Reading a Three-Helix Minibinder Against a Halomonas SLT Domain Protein, One Substitution at a Time

Our target is a transglycosylase SLT domain-containing protein from Halomonas, perhaps shown here as a single domain of the whole.
Target sequence: MPNAYRLATIILLLLALSPLAHADQAYLACLTDELKGSEAAYDEYVSALNETTTLFDIAPAIMVAIKLTESGRSLNANVTNHNNNGTIDRGYYQVNADVWLPVMRDLGLQVSGEDMHDVRSNSLMAGWVLRRQLNRFPDSPYKGVGHYHRGGGTSDHANAIRSRYMSKFMAHLRRLAARCH
Starting minibinder, 70 residues: MTDEEIEELAKDIEELLEKIKKAPPKKQERILYSLKLFAQLVMGEKDPDKRDFTFRYFAELVKELNEIVK
Everything that follows, structures and outcomes alike, comes from computed models, and no experiment has yet checked any of it.

Round one pairs two substitutions, L9M in the binder's helix 1 and L35W in its helix 2. Binding is predicted to be much weaker, so neither is kept. In the starting design, the binder's Leu9 rests against the target's Leu7, and its Leu35 against the target's Leu14. With both changed, the model finds no placement it trusts. Tryptophan is much bulkier than leucine and may not fit beside Leu14, but the pair was tested together, so we can't say which change does the harm.

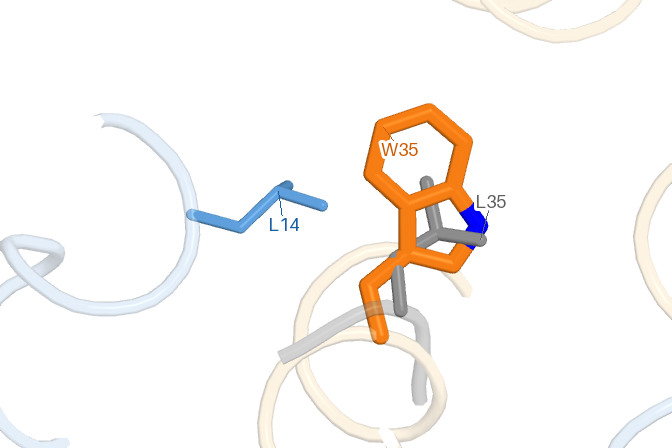
L35W, gray before and orange after, laid onto the earlier design's pose, with the target's Leu14 in blue. These views use one predicted model apiece and draw its polar contacts as dashes; the discussion ignores those that don't recur across predictions.

Round two joins A10V in helix 1 with Y57M in helix 3. The pair is predicted to destabilize the complex, and the best design so far stays as it was. Before the change, the binder's Ala10 sits against the target's Arg6 and Leu7, while its Tyr57 covers Met170, Ala171 and Arg174. Afterwards no reliable pose emerges. Methionine is flexible and has no aromatic ring, which may matter at position 57, though A10V could also be responsible.

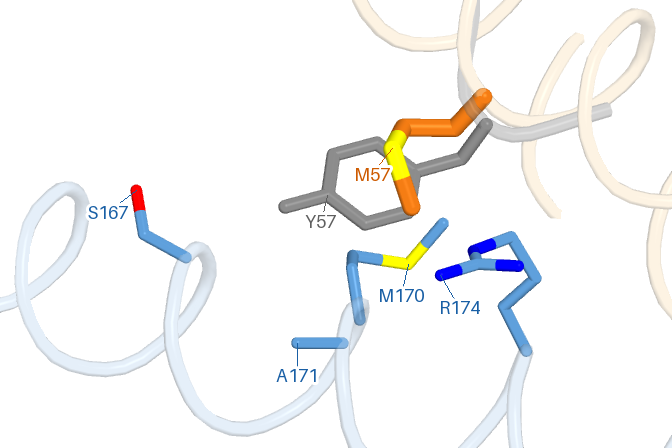
Y57M, laid onto the earlier design's pose, with the target's Ser167, Met170, Ala171 and Arg174.

Round three is a single substitution in helix 2, R30L. Predicted affinity falls sharply, and Arg30 stays. That arginine forms a salt bridge with the target's Asp24 and also lies against Tyr27 and His181. Leucine can fill space but carries no charge to answer Asp24, a likely reason that the model loses its confidence in the pose.

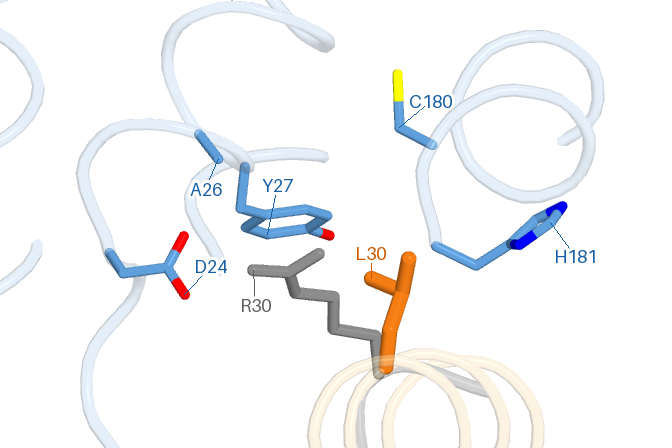
R30L, laid onto the earlier design's pose, with the target's Asp24, Ala26, Tyr27, Cys180 and His181.

In round four we have I13L in helix 1 and E29Q in helix 2. Predicted binding is essentially unchanged, and the pair is not carried forward. The binder's residue 13 touches the target's Ile10 as isoleucine and still does as leucine, a side chain of the same size and greasiness. Residue 29 goes from resting on Leu20 and Ala21 to only a faint contact with Leu20. That loss seems to cost little, at least in this company.

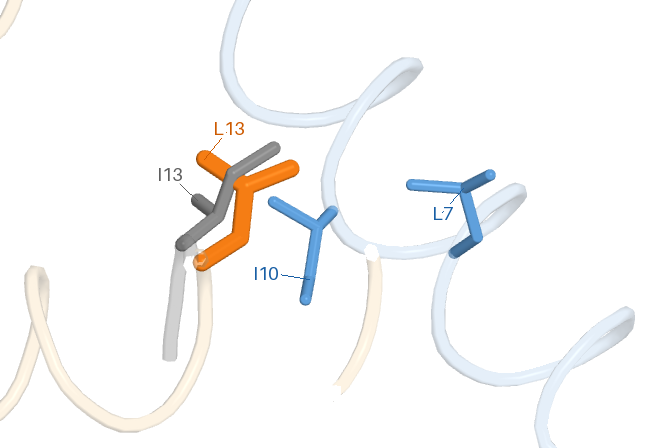
I13L, with the target's Leu7 and Ile10.

Round five returns to helix 3 with Y57L on its own. The complex is again predicted to be less stable, so Tyr57 remains. Now the position is isolated: swapping this tyrosine for leucine is enough to cost the model its confident pose over Met170, Ala171 and Arg174. Leucine is greasy too, so the missing aromatic ring is a reasonable suspect.

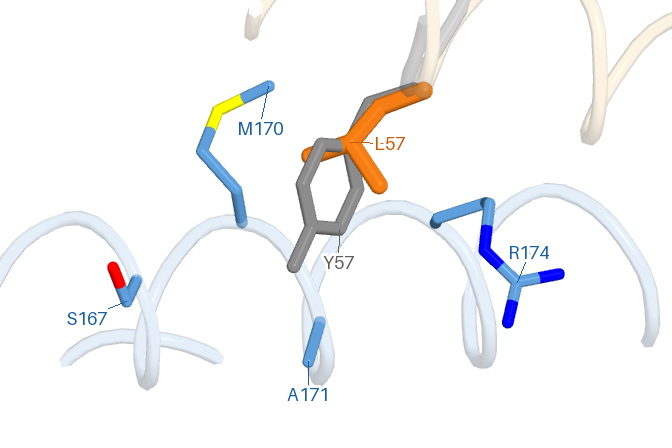
Y57L, laid onto the earlier design's pose, with the target's Ser167, Met170, Ala171 and Arg174.

Round six is E64N, also in helix 3. Predicted binding is far weaker, and the substitution is dropped. The binder's Glu64 makes a salt bridge with the target's Arg174 and touches Ala178. Asparagine is polar but neutral, so it cannot supply the negative charge that Arg174 pairs with, and that probably explains much of the loss.

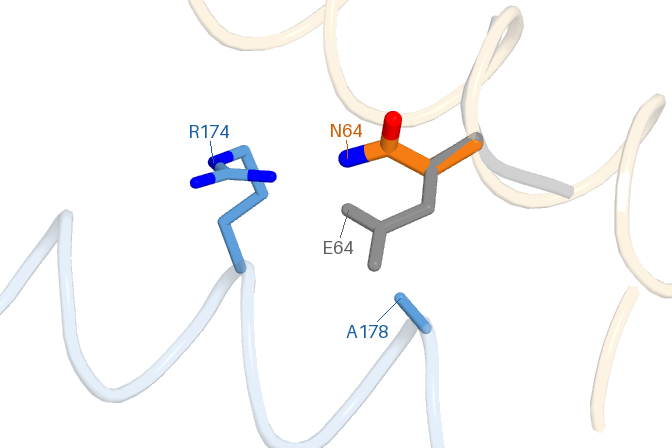
E64N, laid onto the earlier design's pose, with the target's Arg174 and Ala178.

Round seven combines R30H in helix 2 with E45L in the loop that follows. Predicted affinity drops heavily, and the best design so far is untouched. Arg30 had its salt bridge to Asp24, and the binder's Glu45 had a hydrogen bond to the target's Ser140. Neither contact survives in a pose the model believes. Leucine's side chain cannot hydrogen-bond to Ser140, but whether that or the histidine matters more is left open.

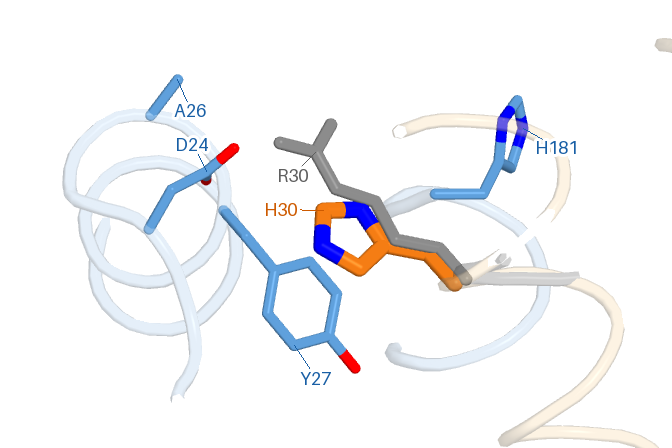
R30H, with the target's Asp24, Ala26, Tyr27 and His181.

Round eight brings L35E and G44A, both in helix 2. The pair is predicted to destabilize the complex badly, and both are set aside. Leu35 meets the target's Leu14, a greasy partner that offers nothing to a negative charge, so glutamate is a plausible culprit. Gly44 only grazes Asp139 and Ser140. Still, the two changes are not separated.

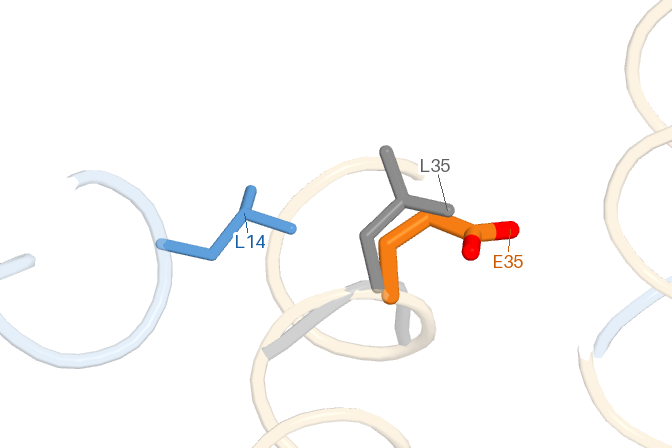
L35E, laid onto the earlier design's pose, with the target's Leu14.

Round nine sets L9Y in helix 1 beside R30A in helix 2. Predicted binding is much weaker once more, and nothing is kept. Alanine removes both the charge facing Asp24 and most of the side chain that reaches Tyr27 and His181, which is in keeping with the R30L result. Tyrosine near the target's Leu7 may add to the trouble, but this round can't tell us.

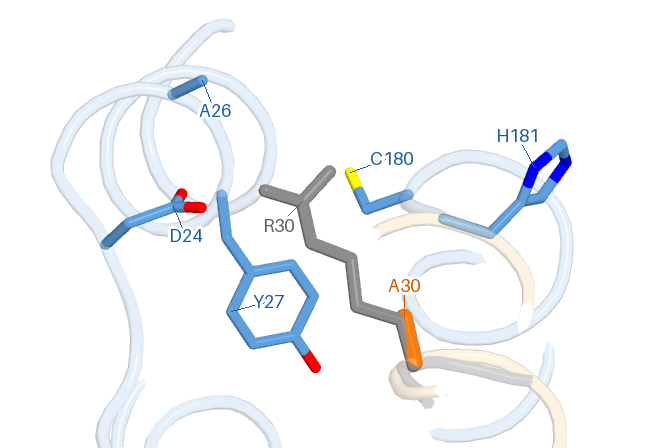
R30A, laid onto the earlier design's pose, with the target's Asp24, Ala26, Tyr27, Cys180 and His181.

Round ten tries R30H again, this time with Q40E, also in helix 2. Now predicted binding is far stronger, and both substitutions enter the best design so far. The new His30 hydrogen-bonds to the target's Asp24 and keeps its contacts with Tyr27 and His181, so a polar partner for Asp24 is retained. Glu40 still touches Leu15 but gives up Pro141. Nearby, the binder's Tyr33 shifts from Ala59 to Tyr27, and Lys36 gains a hydrogen bond to the backbone of Leu15. These contacts don't account for so large a gain, and the credit belongs to the pair.

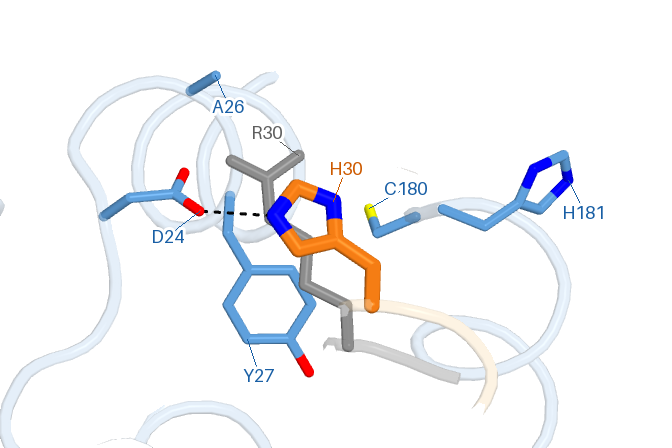
R30H, with the target's Asp24, Ala26, Tyr27, Cys180 and His181.

Round eleven builds on that design with G44Y in helix 2 and E64V in helix 3. Predicted affinity falls steeply, and neither is adopted. Valine, like asparagine before it, has no negative charge for the target's Arg174. Tyrosine is also a great deal larger than the glycine that skims Pro138 to Pro141, so either change could be to blame.

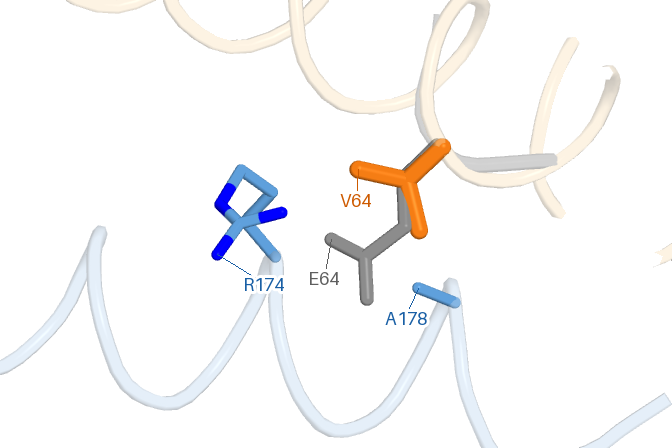
E64V, laid onto the earlier design's pose, with the target's Arg174 and Ala178.

Round twelve is K26E, at the start of helix 2. The substitution is predicted to stabilize the complex, a plain gain, and it joins the best design so far. That is surprising on paper: Lys26 had a salt bridge with the target's Asp24, while Glu26 just brushes Ala26. Elsewhere the binder's Ile68 picks up His181 and Lys50 lets go of Lys143. The listed contacts don't explain the improvement, and it is better to say so than to invent a reason.

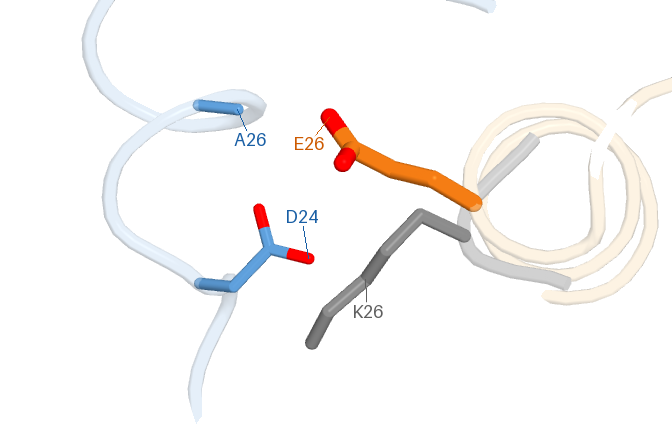
K26E, with the target's Asp24 and Ala26.

Round thirteen is T54F in helix 3. Predicted binding is much weaker, so Thr54 stays. This threonine has only a slight contact with the target's Met170. A bigger greasy residue might sound like a way to gain more, yet the model can no longer place the binder confidently. Phenylalanine's bulk is the likely problem.

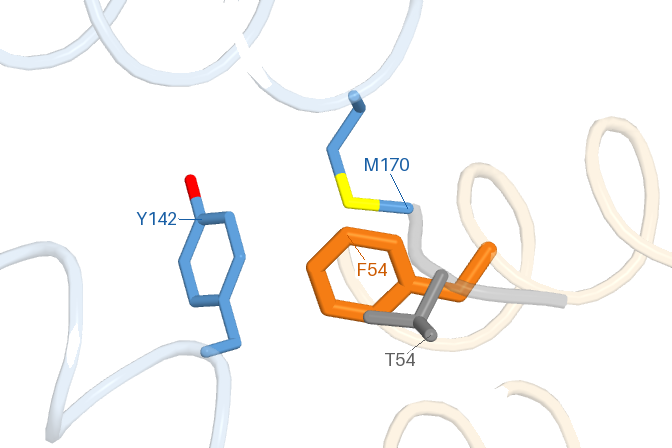
T54F, with the target's Tyr142 and Met170.

Round fourteen gives Tyr57 one more alternative, Y57E. Predicted affinity falls by a wide margin, and the tyrosine is kept. Here the pose holds: Glu57 still touches Met170 and Arg174, and even gains a salt bridge with Arg174. Binder Glu45 loses its packing on Ser140 and Pro141, but the contacts don't really explain a drop this big. As with leucine, the lost aromatic ring may be part of it.

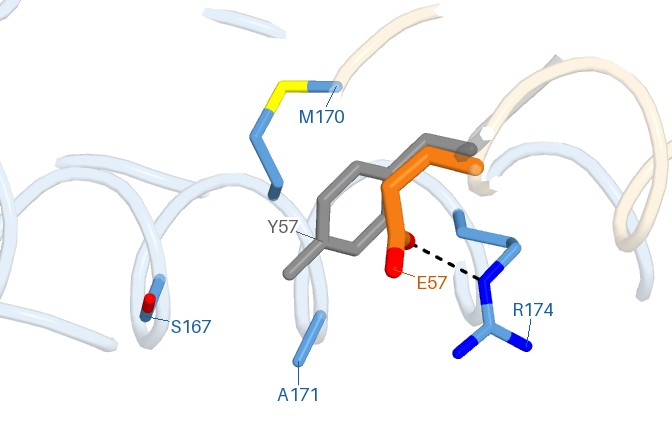
Y57E, with the target's Ser167, Met170, Ala171 and Arg174.

Round fifteen puts M43E in helix 2 together with T54F. The complex is predicted to be far less stable, and both are rejected. Met43 lies on the target's Ile11, a poor neighbor for a charged glutamate. But T54F was already very damaging alone, so this round says little about position 43 by itself.

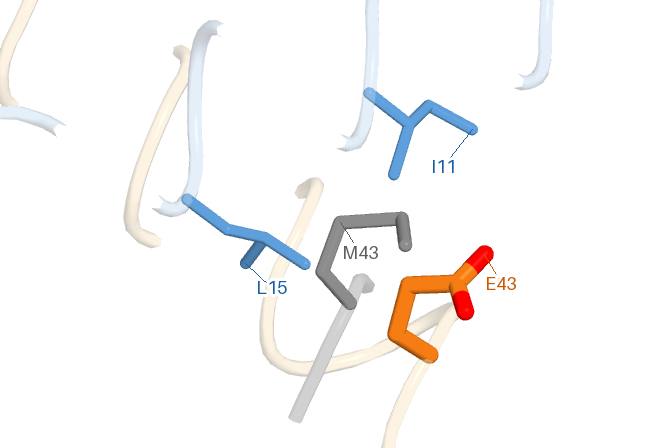
M43E, with the target's Ile11 and Leu15.

The best design overall is therefore the one from round twelve, carrying K26E/R30H/Q40E, and its predicted binding is far stronger than the starting design's.
Final sequence: MTDEEIEELAKDIEELLEKIKKAPPEKQEHILYSLKLFAELVMGEKDPDKRDFTFRYFAELVKELNEIVK

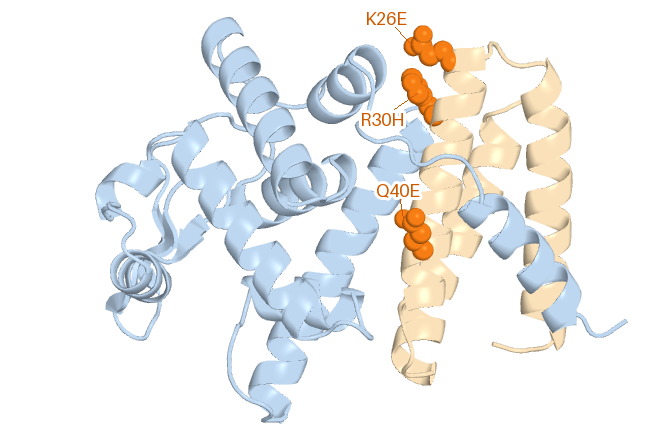
The whole final complex, target in pale blue and binder in pale orange, with the side chains that differ from the start as orange spheres.

So what does this target seem to want from a binder? The predictions favor a greasy face on helices 1 and 2, where Leu9, Ile13, Leu35 and Met43 meet the target's Leu7, Ile10, Leu14 and Ile11. Leucine appears to be tolerated at 13; the failures at 9, 35 and 43 all came in pairs, so caution about charge or extra bulk there is only provisional.

On helix 3 the advice is firmer. Keep an aromatic tyrosine at 57, over Met170 and Arg174, since leucine and glutamate each fail alone. Keep a negative charge at 64 for Arg174, and keep position 54 small.

At position 30, facing Asp24, choose a side chain that can make a polar contact. Leucine fails alone, while histidine does well with Q40E but not with E45L, so its partners matter. Glutamate at 26 is favored for reasons the contacts don't show, a reminder that losing a visible salt bridge need not mean losing predicted affinity.